# Mutating a minibinder against a Methanobrevibacter DUF1795 protein

The starting design was a 68-residue minibinder that laid its third helix across the strands and one helix of its target, a DUF1795 domain-containing protein from Methanobrevibacter. All structures and binding effects here came from calculation, not experiment.

Target sequence: MSNLNTCSNEKLSFKYSDEWELEEVPLENNPDCIATLSYEDGSLLNVIAFQSEMPSLDDFKEIIEESLLNDNAEIVSSEIANVGKRQTIQIHSKISIPEIDFEMFSVVFLEEGFVYIFELRTVSDIVSKFMEIVRTIEILE

Starting design: NPPPKTPRGVIEMLIREIREELAEHGDSPAVHAELARLRKDPMILKAILALHGILLFARFKRHLRERQ

Predicted starting complex, target first:
């Protein structure tokens, strides 16, 4: 039997190993954040879902890129790529603020009028552990 | 002393503690070493990353609204 935990609500589920801790209170002051996972080094994974009608993944990707650039992020890569059968936006950014330098990895997809964002902030090389979670995403109906 | 429950509360506590240390001991090598250690503390890092997430998403939602 696998040692994976399951996080789910009415619309979404994903699995995560015991390397991650599910926070009892999701990200403060963001009602669209449905879950927050923390890693031992302080890295955070936020899971966000909200209603929005976007014409295409490509158009939404441009909007995300504009927002990141407006906030002075360095976009290392930005592409449309599949996770399993699901087409996603995948963006790698570098953030420098006075207190720390860190990286962001975002996986974004659209489903039935909803936007889903899985977003890692990290100071370590753990993108593969993040993608392990991303590969377990199921949209429930 | 119960710990702060929110990322903002943790950051505010940290800033207060740093200011008190600087006021008491001045700008010394020991103070700078402690600040460097605190910046690498997983609890502090988690709070900083959480606050960044709150602020960035709020600005993203504003941008999305304005693009419509």
């Amino acid at each position: 039997m696998s040692n994976l935990n399951t996080c789910s609500n009415e619309k979404l589920s994903f699995k995560y190993s015991d390397e991650w801790e599910l926070e009892e209170v999701p990200l403060e002051n963001n009602p669209d954040c449905i879950a927050t996972l923390s890693y031992e080094d302080g890295s955070l994974l936020n899971v966000i879902a909200f209603q929005s009608e976007m014409p295409s993944l490509d158009d939404f990707k441009e909007i995300i890129e504009e927002s990141l650039l407006n906030d002075n992020a360095e976009i290392v890569s930005s592409e449309i790529a599949n996770v399993g059968k699901r087409q996603t936006i995948q963006i790698h950014s570098k953030i420098s603020i006075p207190e720390i330098d860190f990286e962001m990895f975002s996986v974004v997809f659209l489903e039935e009028g909803f936007v889903y964002i899985f977003e890692l902030r990290t100071v370590s090389d753990i993108v593969s552990k993040f993608m392990e979670i991303v590969r377990t995403i199921e949209i429930l109906e | 002393n119960p710990p702060p429950k929110t990322p903002r509360g943790v950051i505010e506590m940290l800033i207060r503690e740093i200011r008190e240390e600087l006021a008491e001991h001045g700008d010394s090598p020991a103070v700078h070493a402690e600040l460097a250690r605190l910046r690498k503390d997983p609890m502090i890092l988690k709070a900083i990353l959480a606050l960044h997430g709150i602020l960035l998403f709020a600005r993203f939602k504003r941008h999305l609204r304005e693009r419509q």

Along that third helix, the binder's L45, I48, L49 and H52 covered a largely nonpolar patch around target I100 and F102. Farther on, binder F57, F60 and L64 gathered around target F50. At the edges, binder K46, R59, K61 and R67 formed salt bridges with target E23, D71, D32 and E66, respectively. Each variant was made from, and compared with, the best design up to that point, which I'll call the working design.

1. We begin near the binder's C terminus with R67N. The arginine had rested against target I63 and paired with target E66. Predicted affinity stayed about level, and the mutation was not kept. The shorter, neutral asparagine hardly reached either partner, suggesting that this salt bridge was worth little, as is common where water competes for the charges.

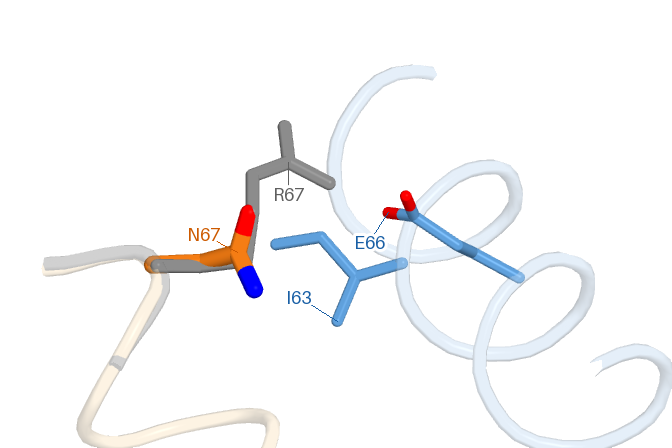
R67N is shown beside target I63 and E66, with the old side chain in gray, the new one in orange and target residues in blue. Here and below, any dashes link polar atoms that lie close in one sampled model; some don't hold up in repeat predictions, and the text doesn't count them.

2. A50K lengthened an alanine that had only grazed target L27 and L44. The calculation had no real preference, so the starting design remained. The lysine leaned on both leucines and formed a salt bridge with target E23, while binder T6 left target E28. The cost of ordering a flexible lysine may have offset its added contacts.

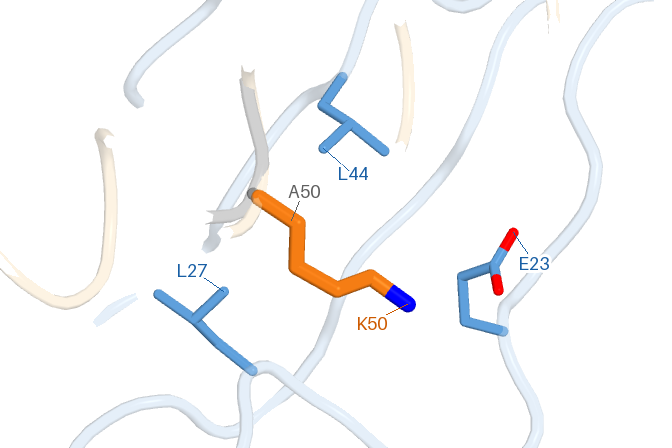
A50K is shown with target E23, L27 and L44.

3. L45E put an acid in place of a leucine that had lain against target I100 and V123. Predicted affinity rose sharply, and this became the working design. The glutamate kept only the I100 contact, but binder P4 now met target P98, and binder V10 met target P98 and E99. Meanwhile binder T6, P42 and I54 lost contact with target E28, D41 and L27, respectively. Since the glutamate made no salt bridge, the benefit may have come from a shift in seating that engaged the target's P98 loop.

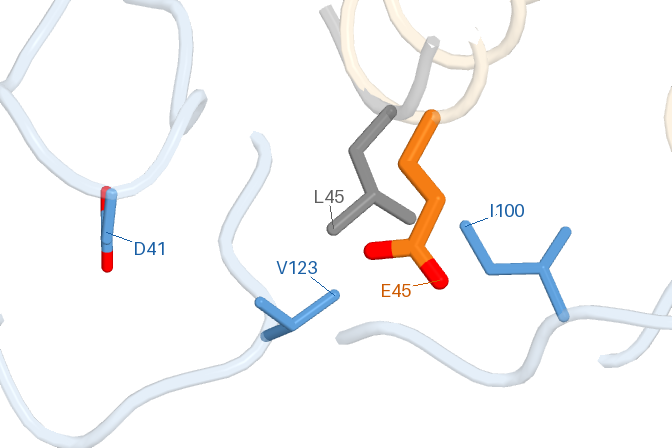
L45E is shown with target D41, I100 and V123.

4. K46L/L49K/F57M/K61R altered much of the third helix. The two lysines had paired with target E23 and D32, L49 had touched target F102 and R121, and F57 had touched target D32, I48 and F50. The calculation strongly disfavored the variant, and it was dropped. No reliable placement on the target emerged. Removing a salt bridge, putting a charge beside target R121 and giving up an aromatic ring could each have contributed.

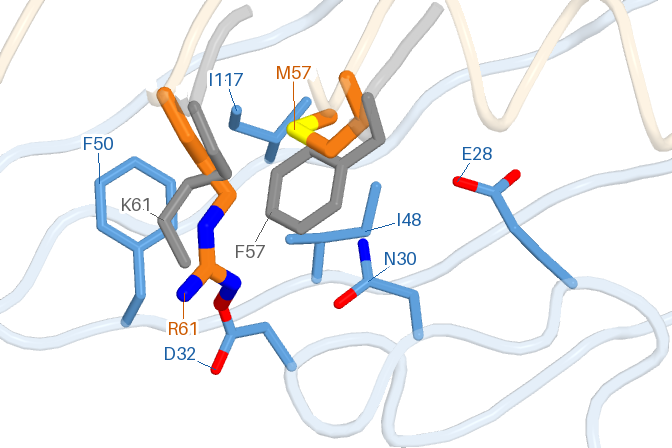
F57M and K61R are shown with target E28, N30, D32, I48, F50 and I117.

5. L56G removed a side chain that had reached target D71 and M104. This variant was predicted to bind far more weakly, so the leucine stayed. Glycine scarcely met D71, and the contacts with the target's P98 loop vanished, although binder Q68 gained a hydrogen bond to target S52. Glycine probably left a gap in the middle of the interface and may also have loosened the helix.

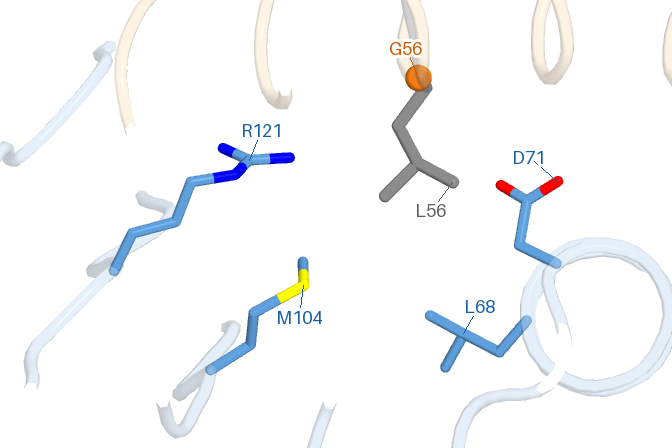
L56G is shown with target L68, D71, M104 and R121.

6. E45K reversed the charge of the glutamate lying against target I100. The predicted effect was strongly negative, and the glutamate was retained. Lysine still touched I100, and binder I54 and K61 gained contacts, but binder P4 and V10 came away from the target's P98 loop. With the local contact preserved, I would infer that charge in this part of the binder influenced how the whole molecule sat.

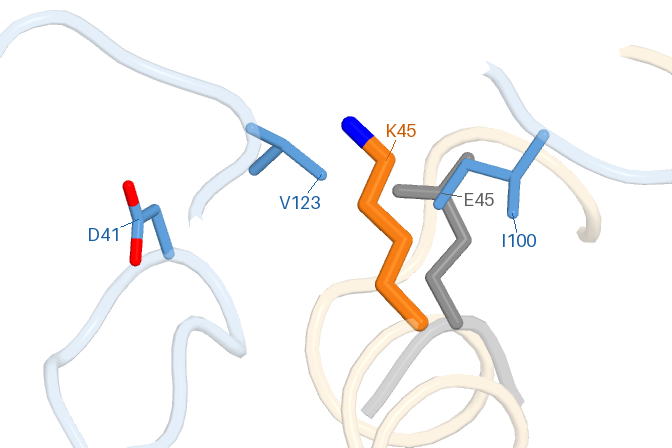
E45K is shown with target D41, I100 and V123.

7. Next came A30E/E45L/F57H/F60L. Binder A30 had touched target E28 and N29, and E45 target I100. Both phenylalanines had met target F50, with F57 also against target D32 and I48, and binder F60 against target F60, I64 and S67. Predicted affinity fell steeply, and the variant was set aside. E30 found no steady partner, H57 hydrogen-bonded to target D32 but lost I48, and L60 held only target I64. L45 added target G42 and V123, yet the P98 loop was released again. That release and thinner nonpolar packing were plausible causes, though no single mutation could be blamed.

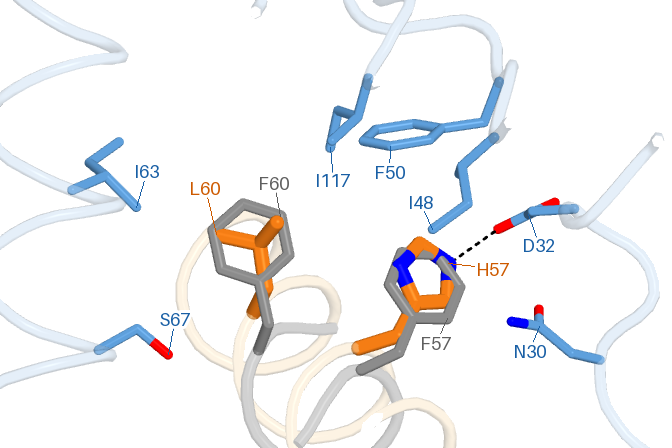
F60L and F57H are shown with nearby target residues, including D32, I48, F50, I63 and S67.

8. K5T/L49F/F57Y/F60L changed the same two phenylalanines around target F50, along with a lysine that had skimmed target E99 and the leucine against target F102 and R121. The predicted effect was neutral, and nothing was carried forward. F49 additionally reached target S43, L44, I100 and T122, while Y57 kept the old ring's contacts and hydrogen-bonded to target D32. T5 and L60 made only faint contact. Gains and losses may have cancelled, or each may have been small.

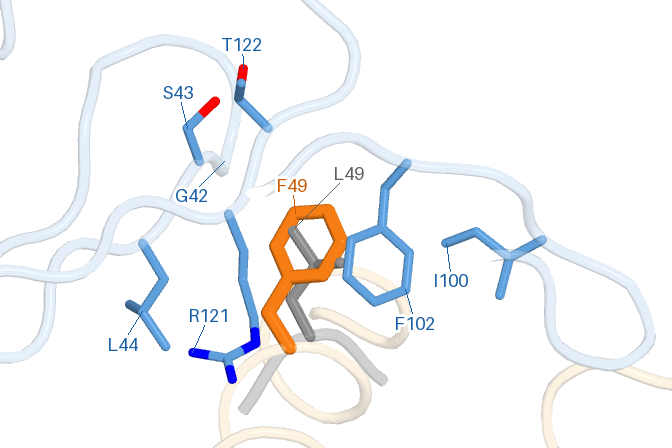
L49F is shown with target G42, S43, L44, I100, F102, R121 and T122.

9. I44E replaced a residue near the start of the third helix that had no lasting contact with the target. Predicted affinity was essentially unchanged, and so the working design stood. The glutamate found no partner either, which probably explained the tolerance. Elsewhere, binder F60 slipped off target S67.

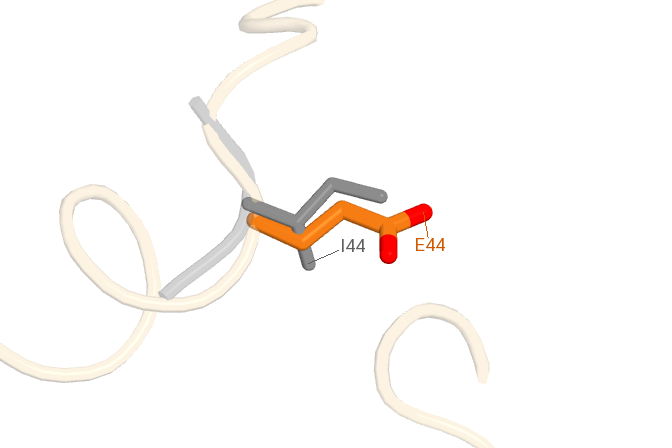
I44E is shown, with no target residue near enough to draw.

10. In L14H/G53I/L56F/F57I, the first two positions had only brushed the target, L14 at I97 and G53 at N46 and R121. L56 had sat against target D71 and M104, and F57 against target D32, I48 and F50. The combination was predicted to destabilize the complex severely and was discarded. The binder could not be placed with any certainty. Added bulk at 53 and 56 might have held the helix off the target, but the mutations' effects could not be separated.

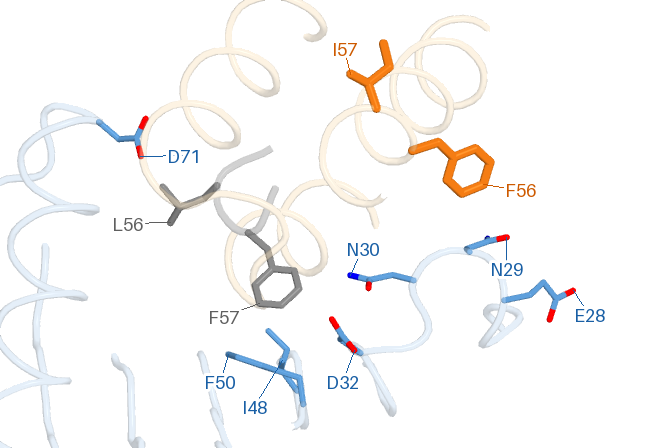
L56F and F57I are laid onto the earlier design's pose, near target residues including D32, I48, F50 and D71.

11. P3I changed a proline in the binder's N-terminal loop that had lightly touched target P98. The calculation neither favored nor disfavored it, and the proline stayed. Isoleucine made fuller contact with P98, but a small contact so near a chain end probably added little.

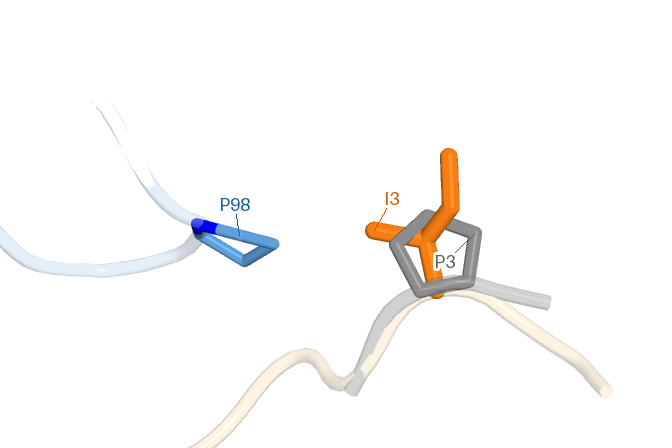
P3I is shown with target P98.

12. L64F enlarged a leucine that had rested on target F50. Predicted affinity fell a long way, and the mutation was rejected. There was no dependable bound structure, so contacts could not explain the result. The rigid ring may have been hard to accommodate as this particular design sat.

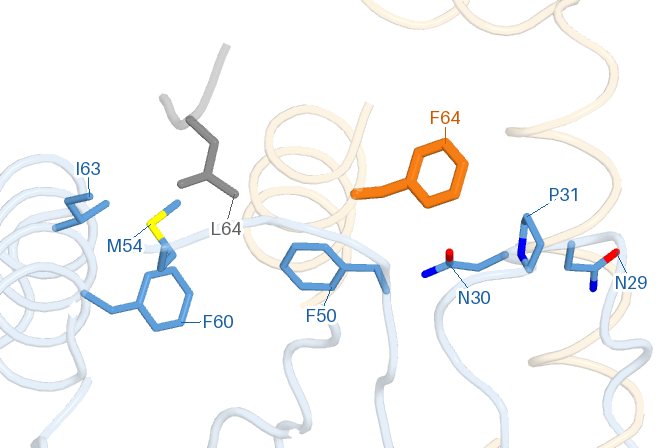
L64F is laid onto the earlier design's pose, near target residues including F50, M54, F60 and I63.

13. D41E/I44E/E45L/L49F combined two binder positions lacking steady contacts, 41 and 44, with E45, which had touched target I100, and L49, which had touched target F102 and R121. The variant was predicted to bind more tightly and became the working design, with all four mutations. F49 kept the leucine's partners and spread onto target G42, S43, L44 and T122. L45 touched target I100, while E41 and E44 stayed free. Binder A30 lost target E28, but the P98 loop remained engaged, now by binder M13 as well. The broader ring may have helped, and E44 may have replaced the negative charge lost at 45. Still, neither L49F in variant 8 nor I44E alone had brought a gain, so the credit belonged to the combination.

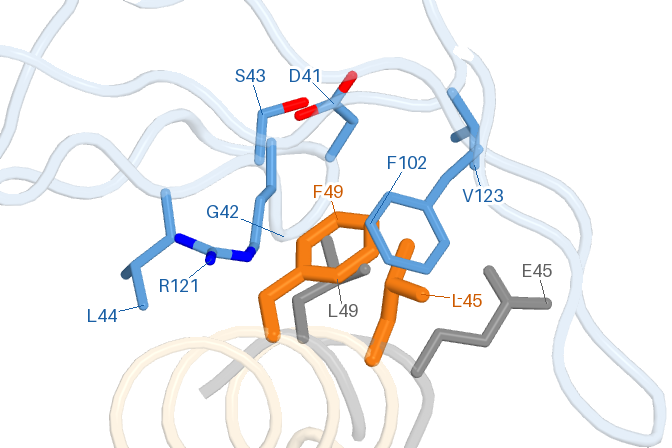
L49F and E45L are shown with target D41, G42, S43, L44, F102, R121 and V123.

14. L64F was then made in the new working design, where the leucine touched target F50, M54 and I63. Predicted binding was about the same, and the leucine was kept. The ring settled among target S52, M54, F60 and I63, leaving F50. Compare variant 12: the same mutation fared very differently, perhaps because this end of the helix now sat a little differently.

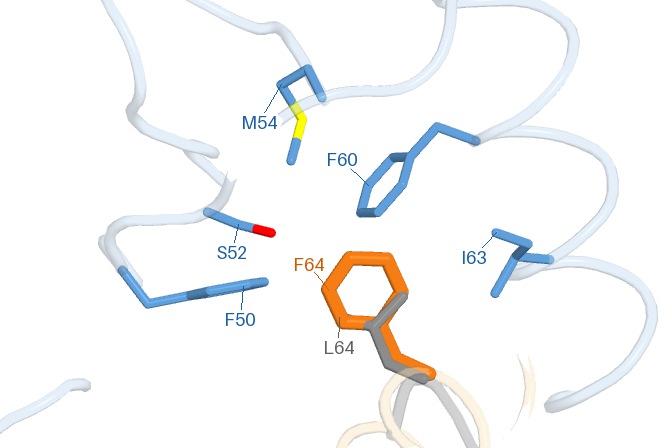
L64F is shown with target F50, S52, M54, F60 and I63.

15. F60L, on its own, trimmed the binder ring that had met target F50, F60, I64 and S67. Predicted affinity hardly moved, and the phenylalanine remained. Leucine held only target I64, but binder L64 reached target F60 and binder H52 settled against target R121, possibly compensating. A residue with many neighbors was evidently not always indispensable.

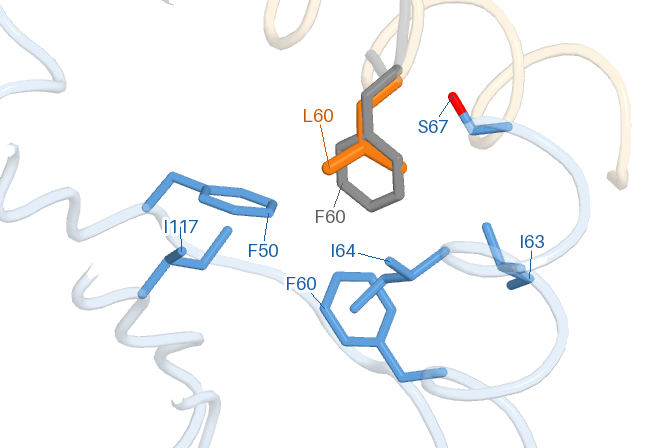
Binder F60L is shown with target F50, F60, I63, I64, S67 and I117.

16. V10W/E34A/H52Y/H63Y involved all three helices. V10 had lain against target P98 and E99, while E34, H52 and H63 had hydrogen-bonded to target N29, R121 and E66, respectively. The predicted effect was large and negative, and the variant was not adopted. Y63 kept its hydrogen bond, but A34 and Y52 lost theirs. W10 bonded to the backbone of target P98, while binder P4 and M13 lost that proline. The missing hydrogen bonds, or crowding by the larger rings, could have been responsible.

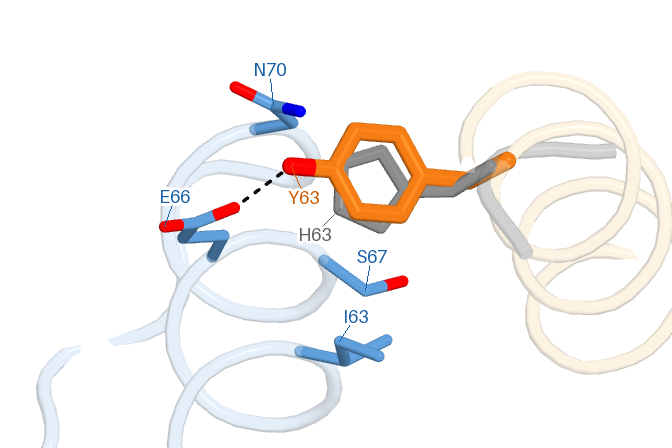
H63Y is shown with target I63, E66, S67 and N70.

17. R67I replaced the arginine that touched target I63 and paired with target E66. The calculation was indifferent, and the arginine stayed. Isoleucine kept the I63 contact without the salt bridge, and binder L64 lost its hold on I63. As with asparagine, the charge pair appeared dispensable.

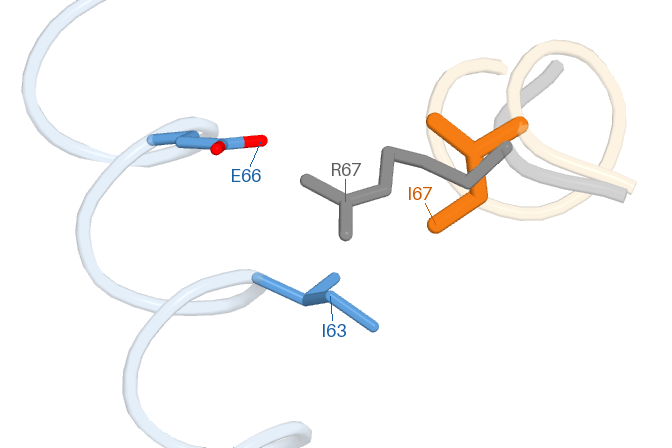
R67I is shown with target I63 and E66.

18. I48A/F49V/F57N/K61R again reworked the third helix. Binder I48 had skimmed target I97 and I100, F49 had covered the patch around target L44, F102 and R121, F57 had met target D32, I48 and F50, and K61 had paired with D32. The variant was predicted to bind much more weakly and was dropped. R61 preserved the salt bridge, but V49 lost target G42, S43 and T122, and A48 and N57 hardly reached the target. Shrinking both aromatic side chains was the likeliest cause, although neither change was tested alone.

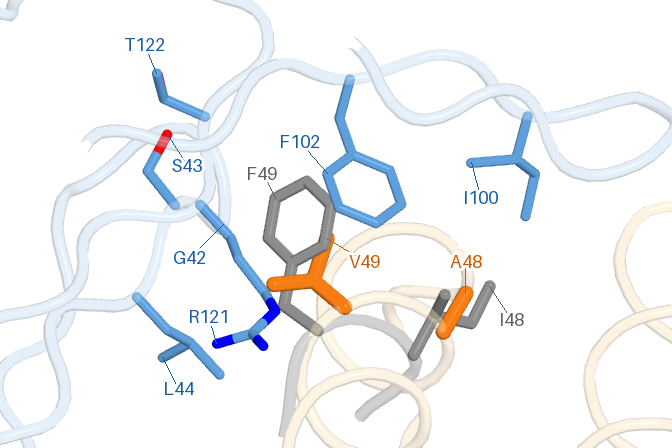
F49V and I48A are shown with target G42, S43, L44, I100, F102, R121 and T122.

The best design overall was variant 13, which had a confidently modelled interface and was predicted to bind far more tightly than the starting design. Because position 45 had returned to leucine, its net mutations were D41E/I44E/L49F.

Final design: NPPPKTPRGVIEMLIREIREELAEHGDSPAVHAELARLRKEPMELKAIFALHGILLFARFKRHLRERQ

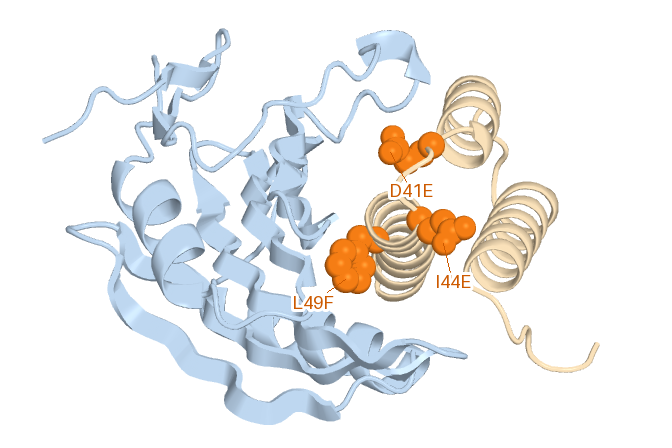
The final complex is shown with the target in pale blue, the binder in pale orange and side chains that differ from the start as orange spheres.

So what did this target want? The predictions favored a helix with substantial nonpolar side chains along its center: phenylalanine at 49 over target L44, F102 and R121, leucine at 56 against target M104, and an aromatic ring at 57 against target I48 and F50. Only position 56 was tested in isolation. Around this core, the favored design had hydrogen bonds from binder E34, H52 and H63, and basic residues at 46, 59 and 61 facing target acids. Both predicted gains came in designs with an acid at 44 or 45 and with binder P4 and V10 against the target's P98 loop.

The calculation tolerated the mutations tried at binder positions 3, 50 and 67, as well as leucine at 60, while its response to phenylalanine at 64 depended on the background. It argued against glycine at 56, lysine at 45, and combinations that took away the large ring at 57 or the hydrogen bonds at 34 and 52.